# Redesigning a minibinder against the ribonuclease P protein component

The target was the protein component of ribonuclease P from Alphaproteobacteria.

Target sequence: MKLPTIKKRKDFVLSNKFGYKIFNKNFILQKYNQNEQKEPSLKFGFTATKRIGNAVHRNRAKRRMRALISLFLKENRLLFDHTSSYVLVAKKSLVKASFFDLKTEMKECLNKS

Starting binder sequence: DDKYWVEMFLNKKDGGLSDANLYRKDKNGEVYYTYLTEDDVKTLKAFAKKDGLYDAFIEAVKNKDDEKLAEIVVELIKRNPEFSDLEEFIPV

Predicted structure:
């Protein structure tokens, strides 16, 4: 089951510059309203910089965030604005954090967004 | 005793493994999964080469042996705990 994903690097840059940001212990959520686009749709981006560690650590960070988004999208689609894109930016701490704590943190974050 | 199997997504050009879902069924019959991207598969292949499991990995893919491939992937995760842990599985 694959999430709808952001395809262009430019869209990651736009979310970083202009997205509404929520800062959490283990990650940053960037929500970017696409209402000026012809057909806005729910899309997700996952980033993990080289500061997190090697490719294994970066891919784990992305996999953990993808799993959480998939969980909450299935559980309650109304947590998401279906005309916005969401970029999840992993902090270094995310790689080793308890998955239970990440789940709690992500749910609280999505409720604020 | 948990049961594991893989849902393989194969590359059309060469029949190699592209990406996958790894499923786990617990003793209560509840099913969970984790998605393995193309990059995750590349990492697992690198671990399989390091850990002496690469030929078995490729043979399991060639034979479409979902349970044998899952056995190999679970073993690779156990040997390389920085890759993942089992709490990251989410309900189907």
């Amino acid at each position: 089951m694959k999430l709808p994903t952001i395809k262009k690097r430019k869209d990651f840059v736009l979310s970083n510059k202009f997205g509404y940001k929520i800062f959490n212990k283990n990650f940053i959520l960037q929500k970017y309203n696409q209402n000026e686009q012809k057909e806005p749709s729910l899309k997700f981006g996952f980033t993990a910089t080289k500061r997190i560690g090697n490719a294994v650590h970066r891919n784990r960070a992305k996999r953990r965030m993808r799993a959480l988004i998939s969980l909450f999208l299935k559980e309650n689609r109304l947590l998401f604005d279906h005309t916005s894109s969401y970029v999840l930016v992993a902090k270094k701490s995310l790689v080793k954090a308890s998955f239970f704590d990440l789940k709690t943190e992500m749910k609280e974050c999505l409720n604020k967004s | 005793d948990d049961k594991y199997w893989v849902e393989m997504f194969l590359n059309k050009k060469d029949g190699g493994l592209s990406d996958a879902n790894l499923y786990r069924k617990d003793k209560n019959g509840e099913v969970y999964y984790t998605y393995l991207t193309e990059d995750d598969v590349k990492t697992l292949k690198a671990f399989a080469k390091k850990d002496g499991l690469y030929d078995a990995f490729i043979e399991a893919v060639k034979n479409k042996d979902d349970e044998k491939l899952a056995e190999i992937v679970v073993e690779l995760i156990k040997r390389n705990p920085e890759f993942s842990d089992l709490e990251e599985f989410i309900p189907v």

All structures and binding outcomes here were predicted by computer, and none was measured in an experiment.

## T43D + D66S

In the binder's first helix, T43 grazed the target's V56 and N59, while D66 in its third helix had no steady contact. Replacing both was predicted to weaken binding sharply. No reliable binding pose emerged, and the loss could not be pinned on either replacement.

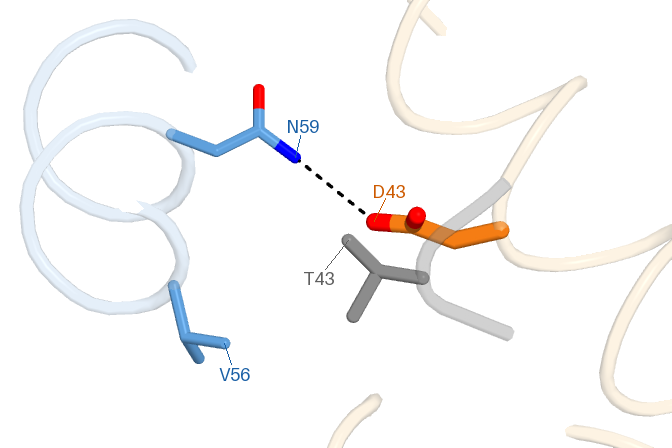
T43D beside target V56 and N59, with the old side chain gray, the new one orange and target residues blue. In every panel, a dashed line is a polar contact in that particular model; the discussion ignores those that don't recur across predictions.

## N21D + D40K

The binder's N21, in the second strand, brushed target M1, and D40, in the first helix, formed a salt bridge with target R63. This mutant was predicted to weaken binding greatly, leaving its placement uncertain. Lysine put a positive charge where an acid had paired with arginine, probably turning attraction into repulsion.

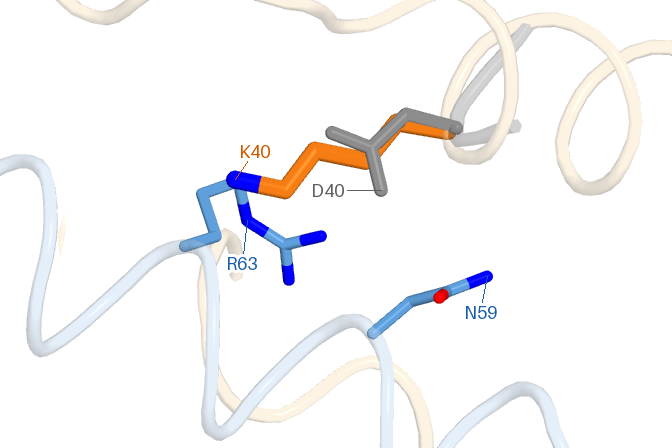
D40K overlaid on the earlier design's pose, with target N59 and R63.

## D19E + S84L + E88D

D19, in the binder's second strand, paired with target K2. In the binder's C-terminal loop, S84 lightly touched target R60 and R63, and E88 formed salt bridges with target R60 and R64.

Together the replacements were predicted to strengthen binding, and this became the best design so far. E19 and D88 kept the salt bridges, L84 remained a glancing contact, and binder I90 lost its contact with target S70. Both acids evidently tolerated a change in length, but the contacts did not explain the gain.

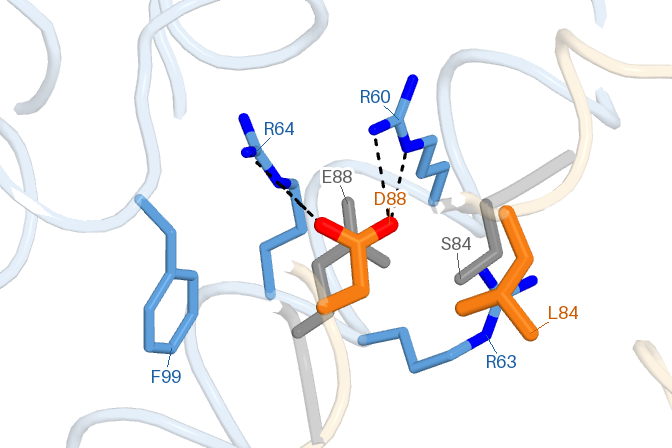
E88D and S84L with target R60, R63, R64 and F99.

## Y35W + D40S

Y35, in the binder's third strand, rested against target K2, while binder D40 paired with target R63. The replacements were predicted to weaken binding severely, and the complex could not be modelled with confidence. Serine could not preserve the salt bridge, although the bulkier tryptophan may also have interfered.

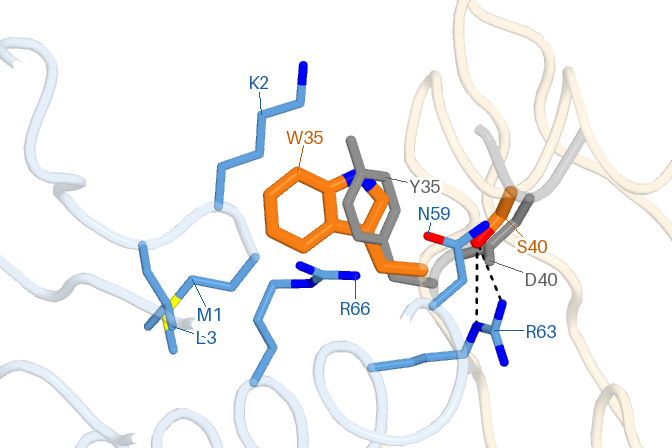
Y35W and D40S with target M1, K2, L3, N59, R63 and R66.

## Y33S + D85G + E87H

Binder Y33, in the third strand, hydrogen-bonded to the backbone of target M1. In the binder's terminal loop, D85 paired with target R60, while E87 paired with target R64, lay against S98 and F99, and hydrogen-bonded to the F99 backbone.

Binding was predicted to weaken greatly, with no dependable pose. Removing two acids from an arginine-rich contact was a plausible cause, as was losing the tyrosine's reach.

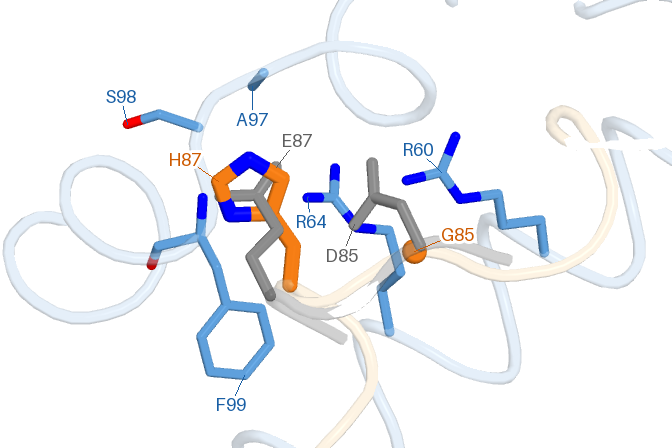
E87H and D85G overlaid on the earlier pose, near target R60, R64, S98 and F99.

## Y33R + P91W + V92W

Besides Y33 and its bond to target M1, this mutant changed the binder's tip, where P91 leaned on target L71 and V92 made a backbone hydrogen bond to target K74. It was predicted to weaken binding drastically. Its contacts were unresolved, but adjacent tryptophans may have crowded the tip, and arginine added positive charge facing a basic target.

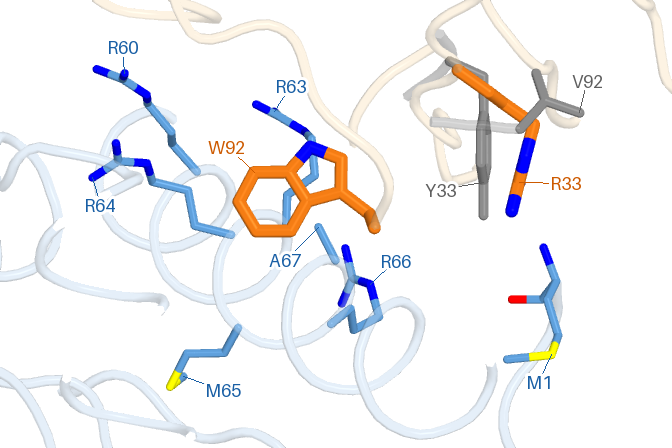
V92W and Y33R overlaid on the earlier pose, with target M1, R60 and R63 through A67.

## T34E + P91D

T34, in the binder's third strand, skimmed target R63, and binder P91 sat against target L71. Making both acidic was predicted to weaken binding sharply, and no trustworthy pose remained. Any attraction between glutamate and arginine may have been outweighed by exchanging a rigid, nonpolar ring for a charge beside leucine.

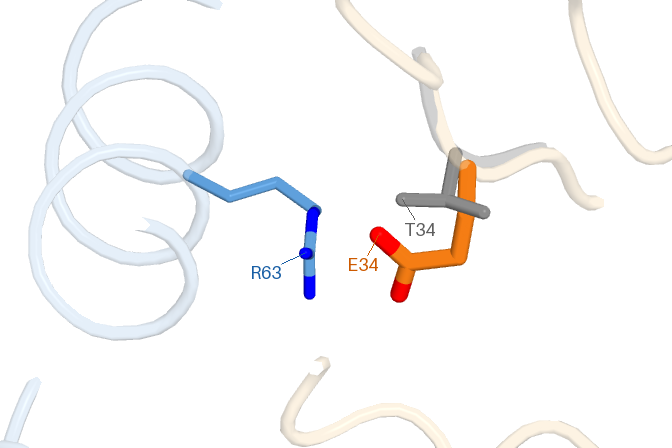
T34E overlaid on the earlier pose, next to target R63.

## E19A + T34D + D88Y

The binder's E19 paired with target K2, its T34 grazed target R63, and its D88 bridged target R60 and R64. This combination was predicted to weaken binding greatly and could not be placed reliably. Alanine and tyrosine cannot form salt bridges, and a new acid at position 34 apparently did not compensate.

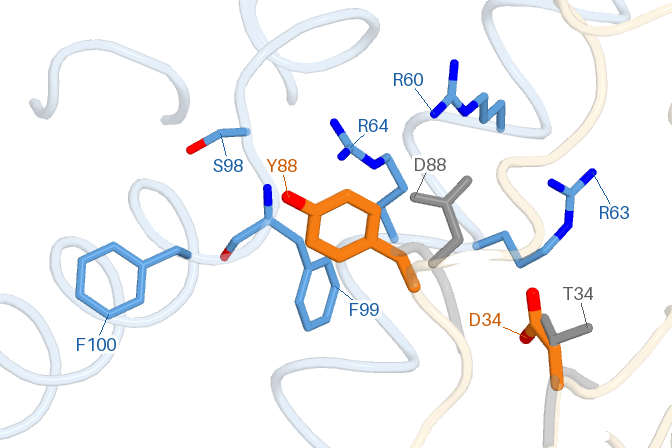
D88Y and T34D overlaid on the earlier pose, near target R60, R63, R64 and F99.

## E19Q + P91Q

Glutamine replaced both binder E19, the partner of target K2, and binder P91, which lay against target L71. Binding was predicted to weaken by a wide margin, with no settled pose. Either the lost charge or the lost proline ring could have been responsible.

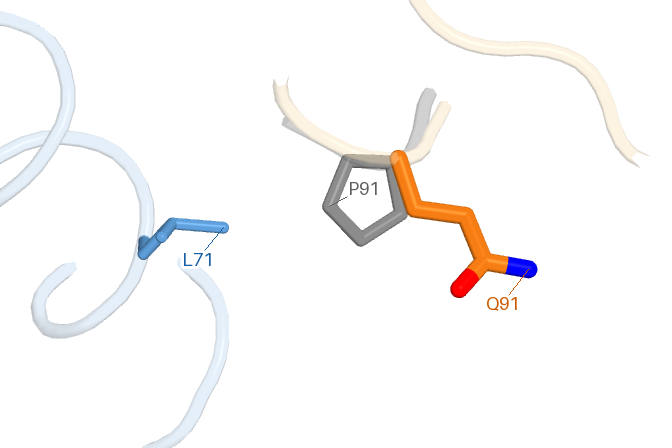
P91Q beside target L71.

## D39R + E82M + E87L

Binder D39, in the first helix, brushed target N59, and binder E82, in the terminal loop, skirted target V56, H57 and R60. Binder E87 engaged target R64, S98 and F99. Replacing all three was predicted to weaken binding severely. No credible pose was found, perhaps because removing three acids and adding arginine eroded attraction to the basic surface.

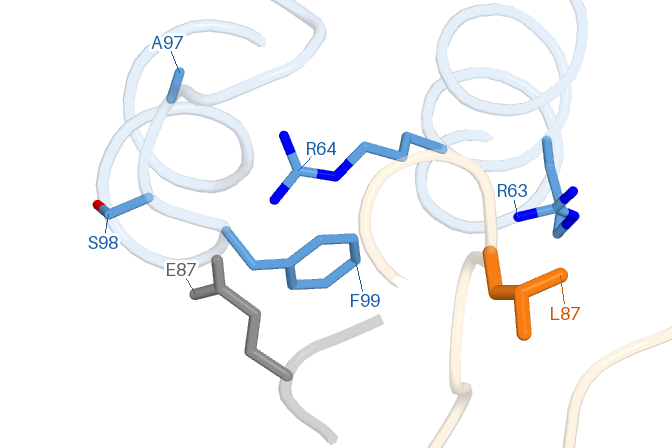
E87L overlaid on the earlier pose, near target R63, R64, S98 and F99.

## L36F + T43D

L36, in the binder's third strand, only just reached target R63, and binder T43 made similarly faint contact with target V56 and N59. The pair was predicted to strengthen binding, and both replacements were carried forward.

F36 now lay against target R63, while D43 pressed on target V56 and hydrogen-bonded to N59. An aromatic ring offers arginine a broad surface, and aspartate can accept a hydrogen bond from asparagine, so either could have helped. The earlier loss with T43D therefore probably reflected D66S or the different sequence background.

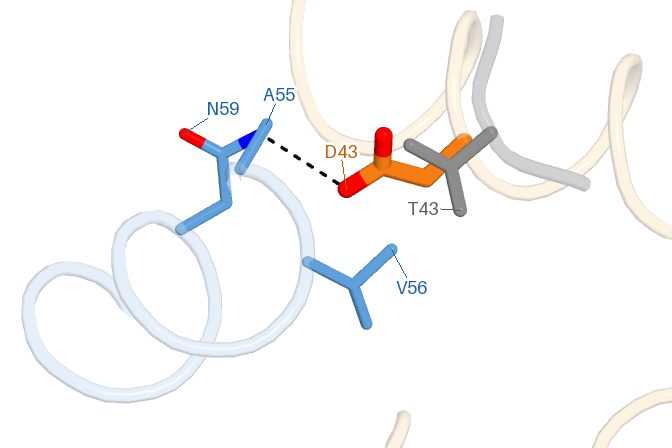
T43D with target A55, V56 and N59.

## F83M + D85N + D88S

In the binder's terminal loop, F83 rested on target R63 and made a backbone hydrogen bond to it. Binder D85 now only grazed target R60, while binder D88 still bridged target R60 and R64. The mutant was predicted to weaken binding greatly, and its pose was uncertain. The loop had given up an aromatic ring and two charges, all plausibly useful against arginines.

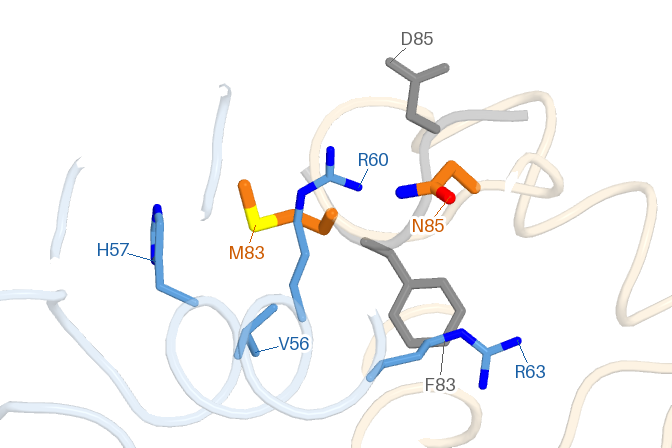
F83M and D85N with target V56, H57, R60 and R63.

## T34P + V92A

Binder T34 lightly touched target R63, and binder V92 held a backbone hydrogen bond to target K74. These replacements were predicted to weaken binding sharply, without a dependable pose. Alanine could in principle keep a backbone bond, so suspicion fell more on proline, which tends to disrupt strands.

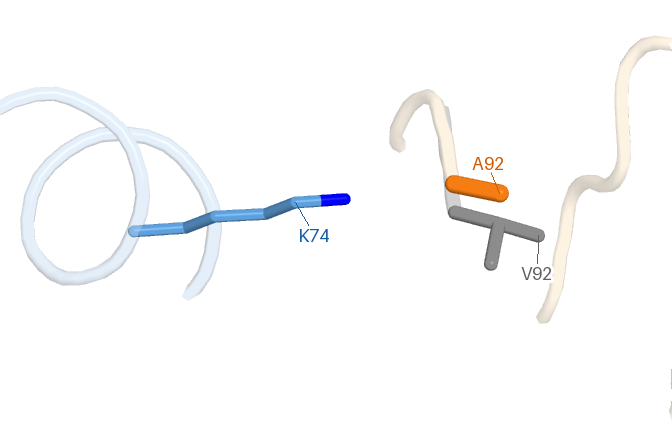
V92A beside target K74.

## F36Y + I90K

Binder F36 lay against target R63, and I90, in the terminal loop, nestled against target A67 and F99. Binding was predicted to weaken greatly.

Y36 kept the R63 contact, but K90 retained only A67. Binder F83 shifted its packing from target R63 to V56 and H57, and binder D88 lost its salt bridge with target R60. A charge in the nonpolar patch may have unsettled the loop, though the tyrosine could not be ruled out.

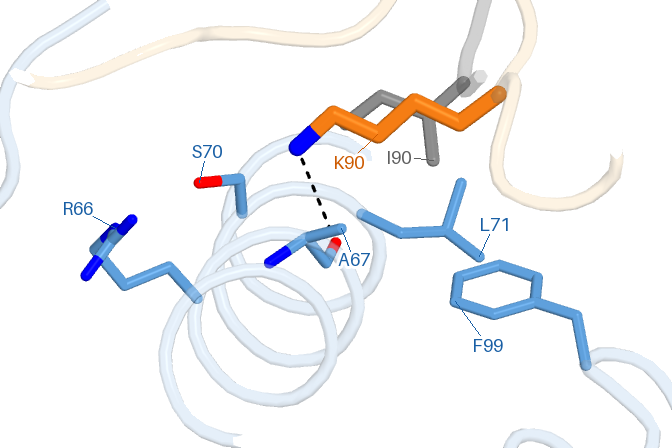
I90K with target R66, A67, S70, L71 and F99.

## E87V + D88N

Binder E87 rested against target F99, and its neighbor D88 formed salt bridges with target R60 and R64. Neutralizing both was predicted to weaken binding severely and left the pose unresolved. Asparagine has nearly the shape of aspartate, suggesting that charge mattered, although the branched valine might also have distorted the loop.

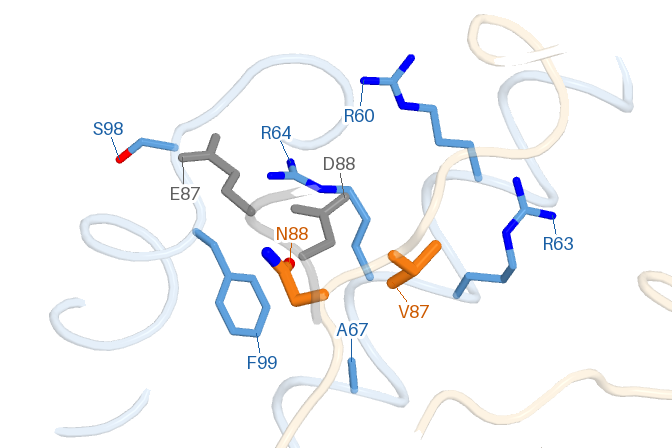
D88N and E87V near target R60, R63, R64 and F99.

## Y33H + D39I

Binder Y33 hydrogen-bonded to the backbone of target M1, and binder D39 skimmed target N59. The mutant was predicted to weaken binding by a large margin.

H33 touched M1 without the hydrogen bond, and I39 stayed peripheral. Binder D43, D88 and P91 lost their respective interactions with target V56, R60 and L71. New contacts from binder I90 to target S70 and binder P91 to target K74 apparently did not make up for this wider rearrangement.

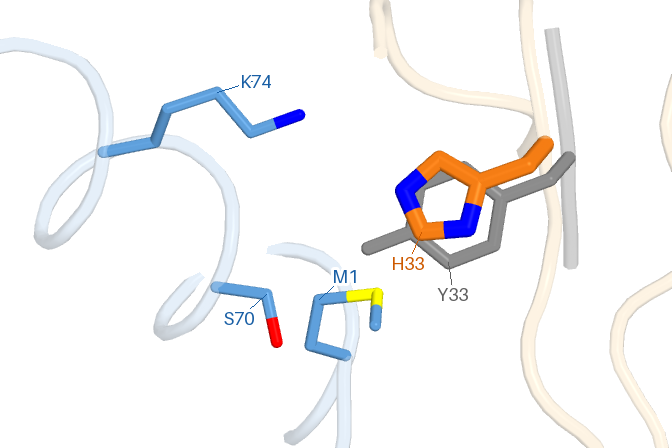
Y33H with target M1, S70 and K74.

## T34I + T37V

Two binder threonines, T34 in the third strand and T37 in the following loop, made only glancing contact with target R63 and R66, respectively. Their replacement was predicted to strengthen binding, making this the best design so far.

I34 settled against R63 and V37 against R66, and binder E82 gained a backbone hydrogen bond to target R60. Both new residues kept threonine's branching while dropping its hydroxyl, which probably suited the hydrocarbon stretch of each arginine.

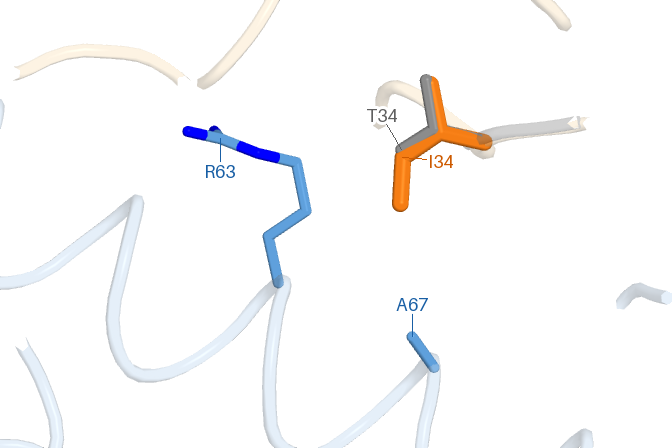
T34I with target R63 and A67.

## F36H + L84Y

Binder F36 pressed against target R63, while binder L84 brushed target R60 and R63. Binding was predicted to weaken drastically, and no reliable complex emerged. The smaller, more polar histidine may have made a poorer surface for arginine, or tyrosine may have crowded the loop.

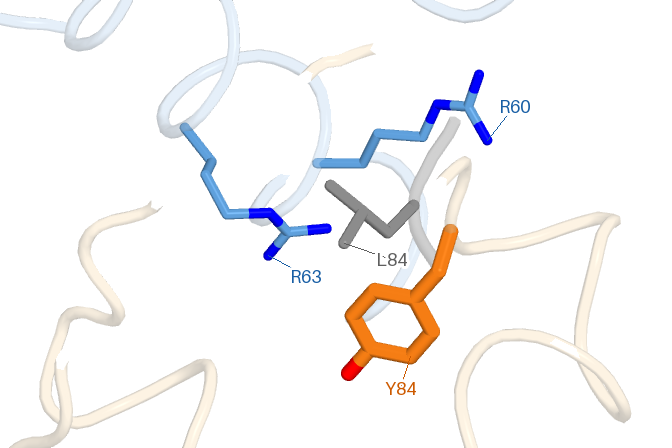
L84Y overlaid on the earlier pose, with target R60 and R63.

## Y33M + V37D

Binder Y33 still bonded to the backbone of target M1, and binder V37 leaned on target R66. This mutant was predicted to weaken binding and was not kept.

D37 maintained the R66 contact and added a salt bridge, and binder Y35 also reached that arginine. However, M33 only grazed M1, and binder E82 lost its backbone bond to target R60. The lost hydrogen bonds may have outweighed the new charge pair.

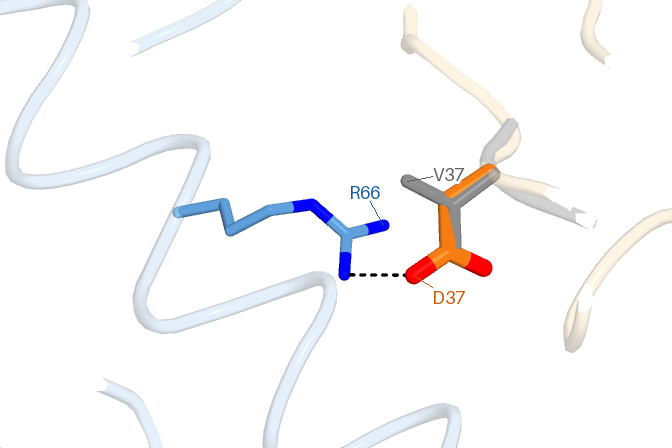
V37D beside target R66.

## D19E + T34I + L36F + T37V + T43D + S84L + E88D

The best design overall came from the T34I + T37V mutant. Its seven accumulated replacements were predicted to strengthen binding greatly over the start, with a confidently modelled interface.

Final binder sequence: DDKYWVEMFLNKKDGGLSEANLYRKDKNGEVYYIYFVEDDVKDLKAFAKKDGLYDAFIEAVKNKDDEKLAEIVVELIKRNPEFLDLEDFIPV

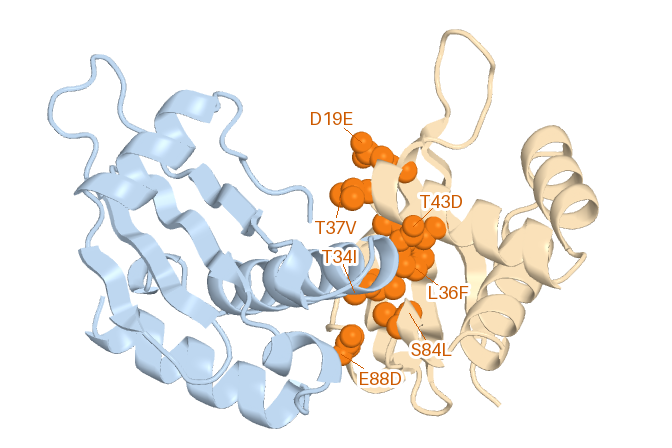
The final complex, with the target pale blue, the binder pale orange and side chains that differ from the start as orange spheres.

## What this target wants from a binder

The predictions favored meeting the target's arginines with both acids and nonpolar surfaces. In the final model, binder D40 paired with target R63 and R66, and binder D88 with target R64. The binder's I34, F36 and F83 gathered around target R63, while its V37 lay against target R66.

Nonpolar patches were best matched in kind: binder I90 against target A67, L71 and F99, binder P91 against L71, and binder F47 against target V56. Hydrogen-bonding side chains suited the edges, where binder Y33 and E87 reached the backbones of target M1 and F99, and binder D43 reached target N59. The terminal loop added backbone bonds to target R60, R63 and K74.

The predictions disfavored mutants that removed the acids at binder positions 40, 87 or 88, introduced lysine or arginine, replaced Y33 or P91, made F36 more polar, or put proline in the third strand. Every mutant combined replacements, so these were patterns and not isolated effects. Each predicted gain preserved the binder's existing charges, and the gains with the clearest explanation turned glancing contacts into close ones.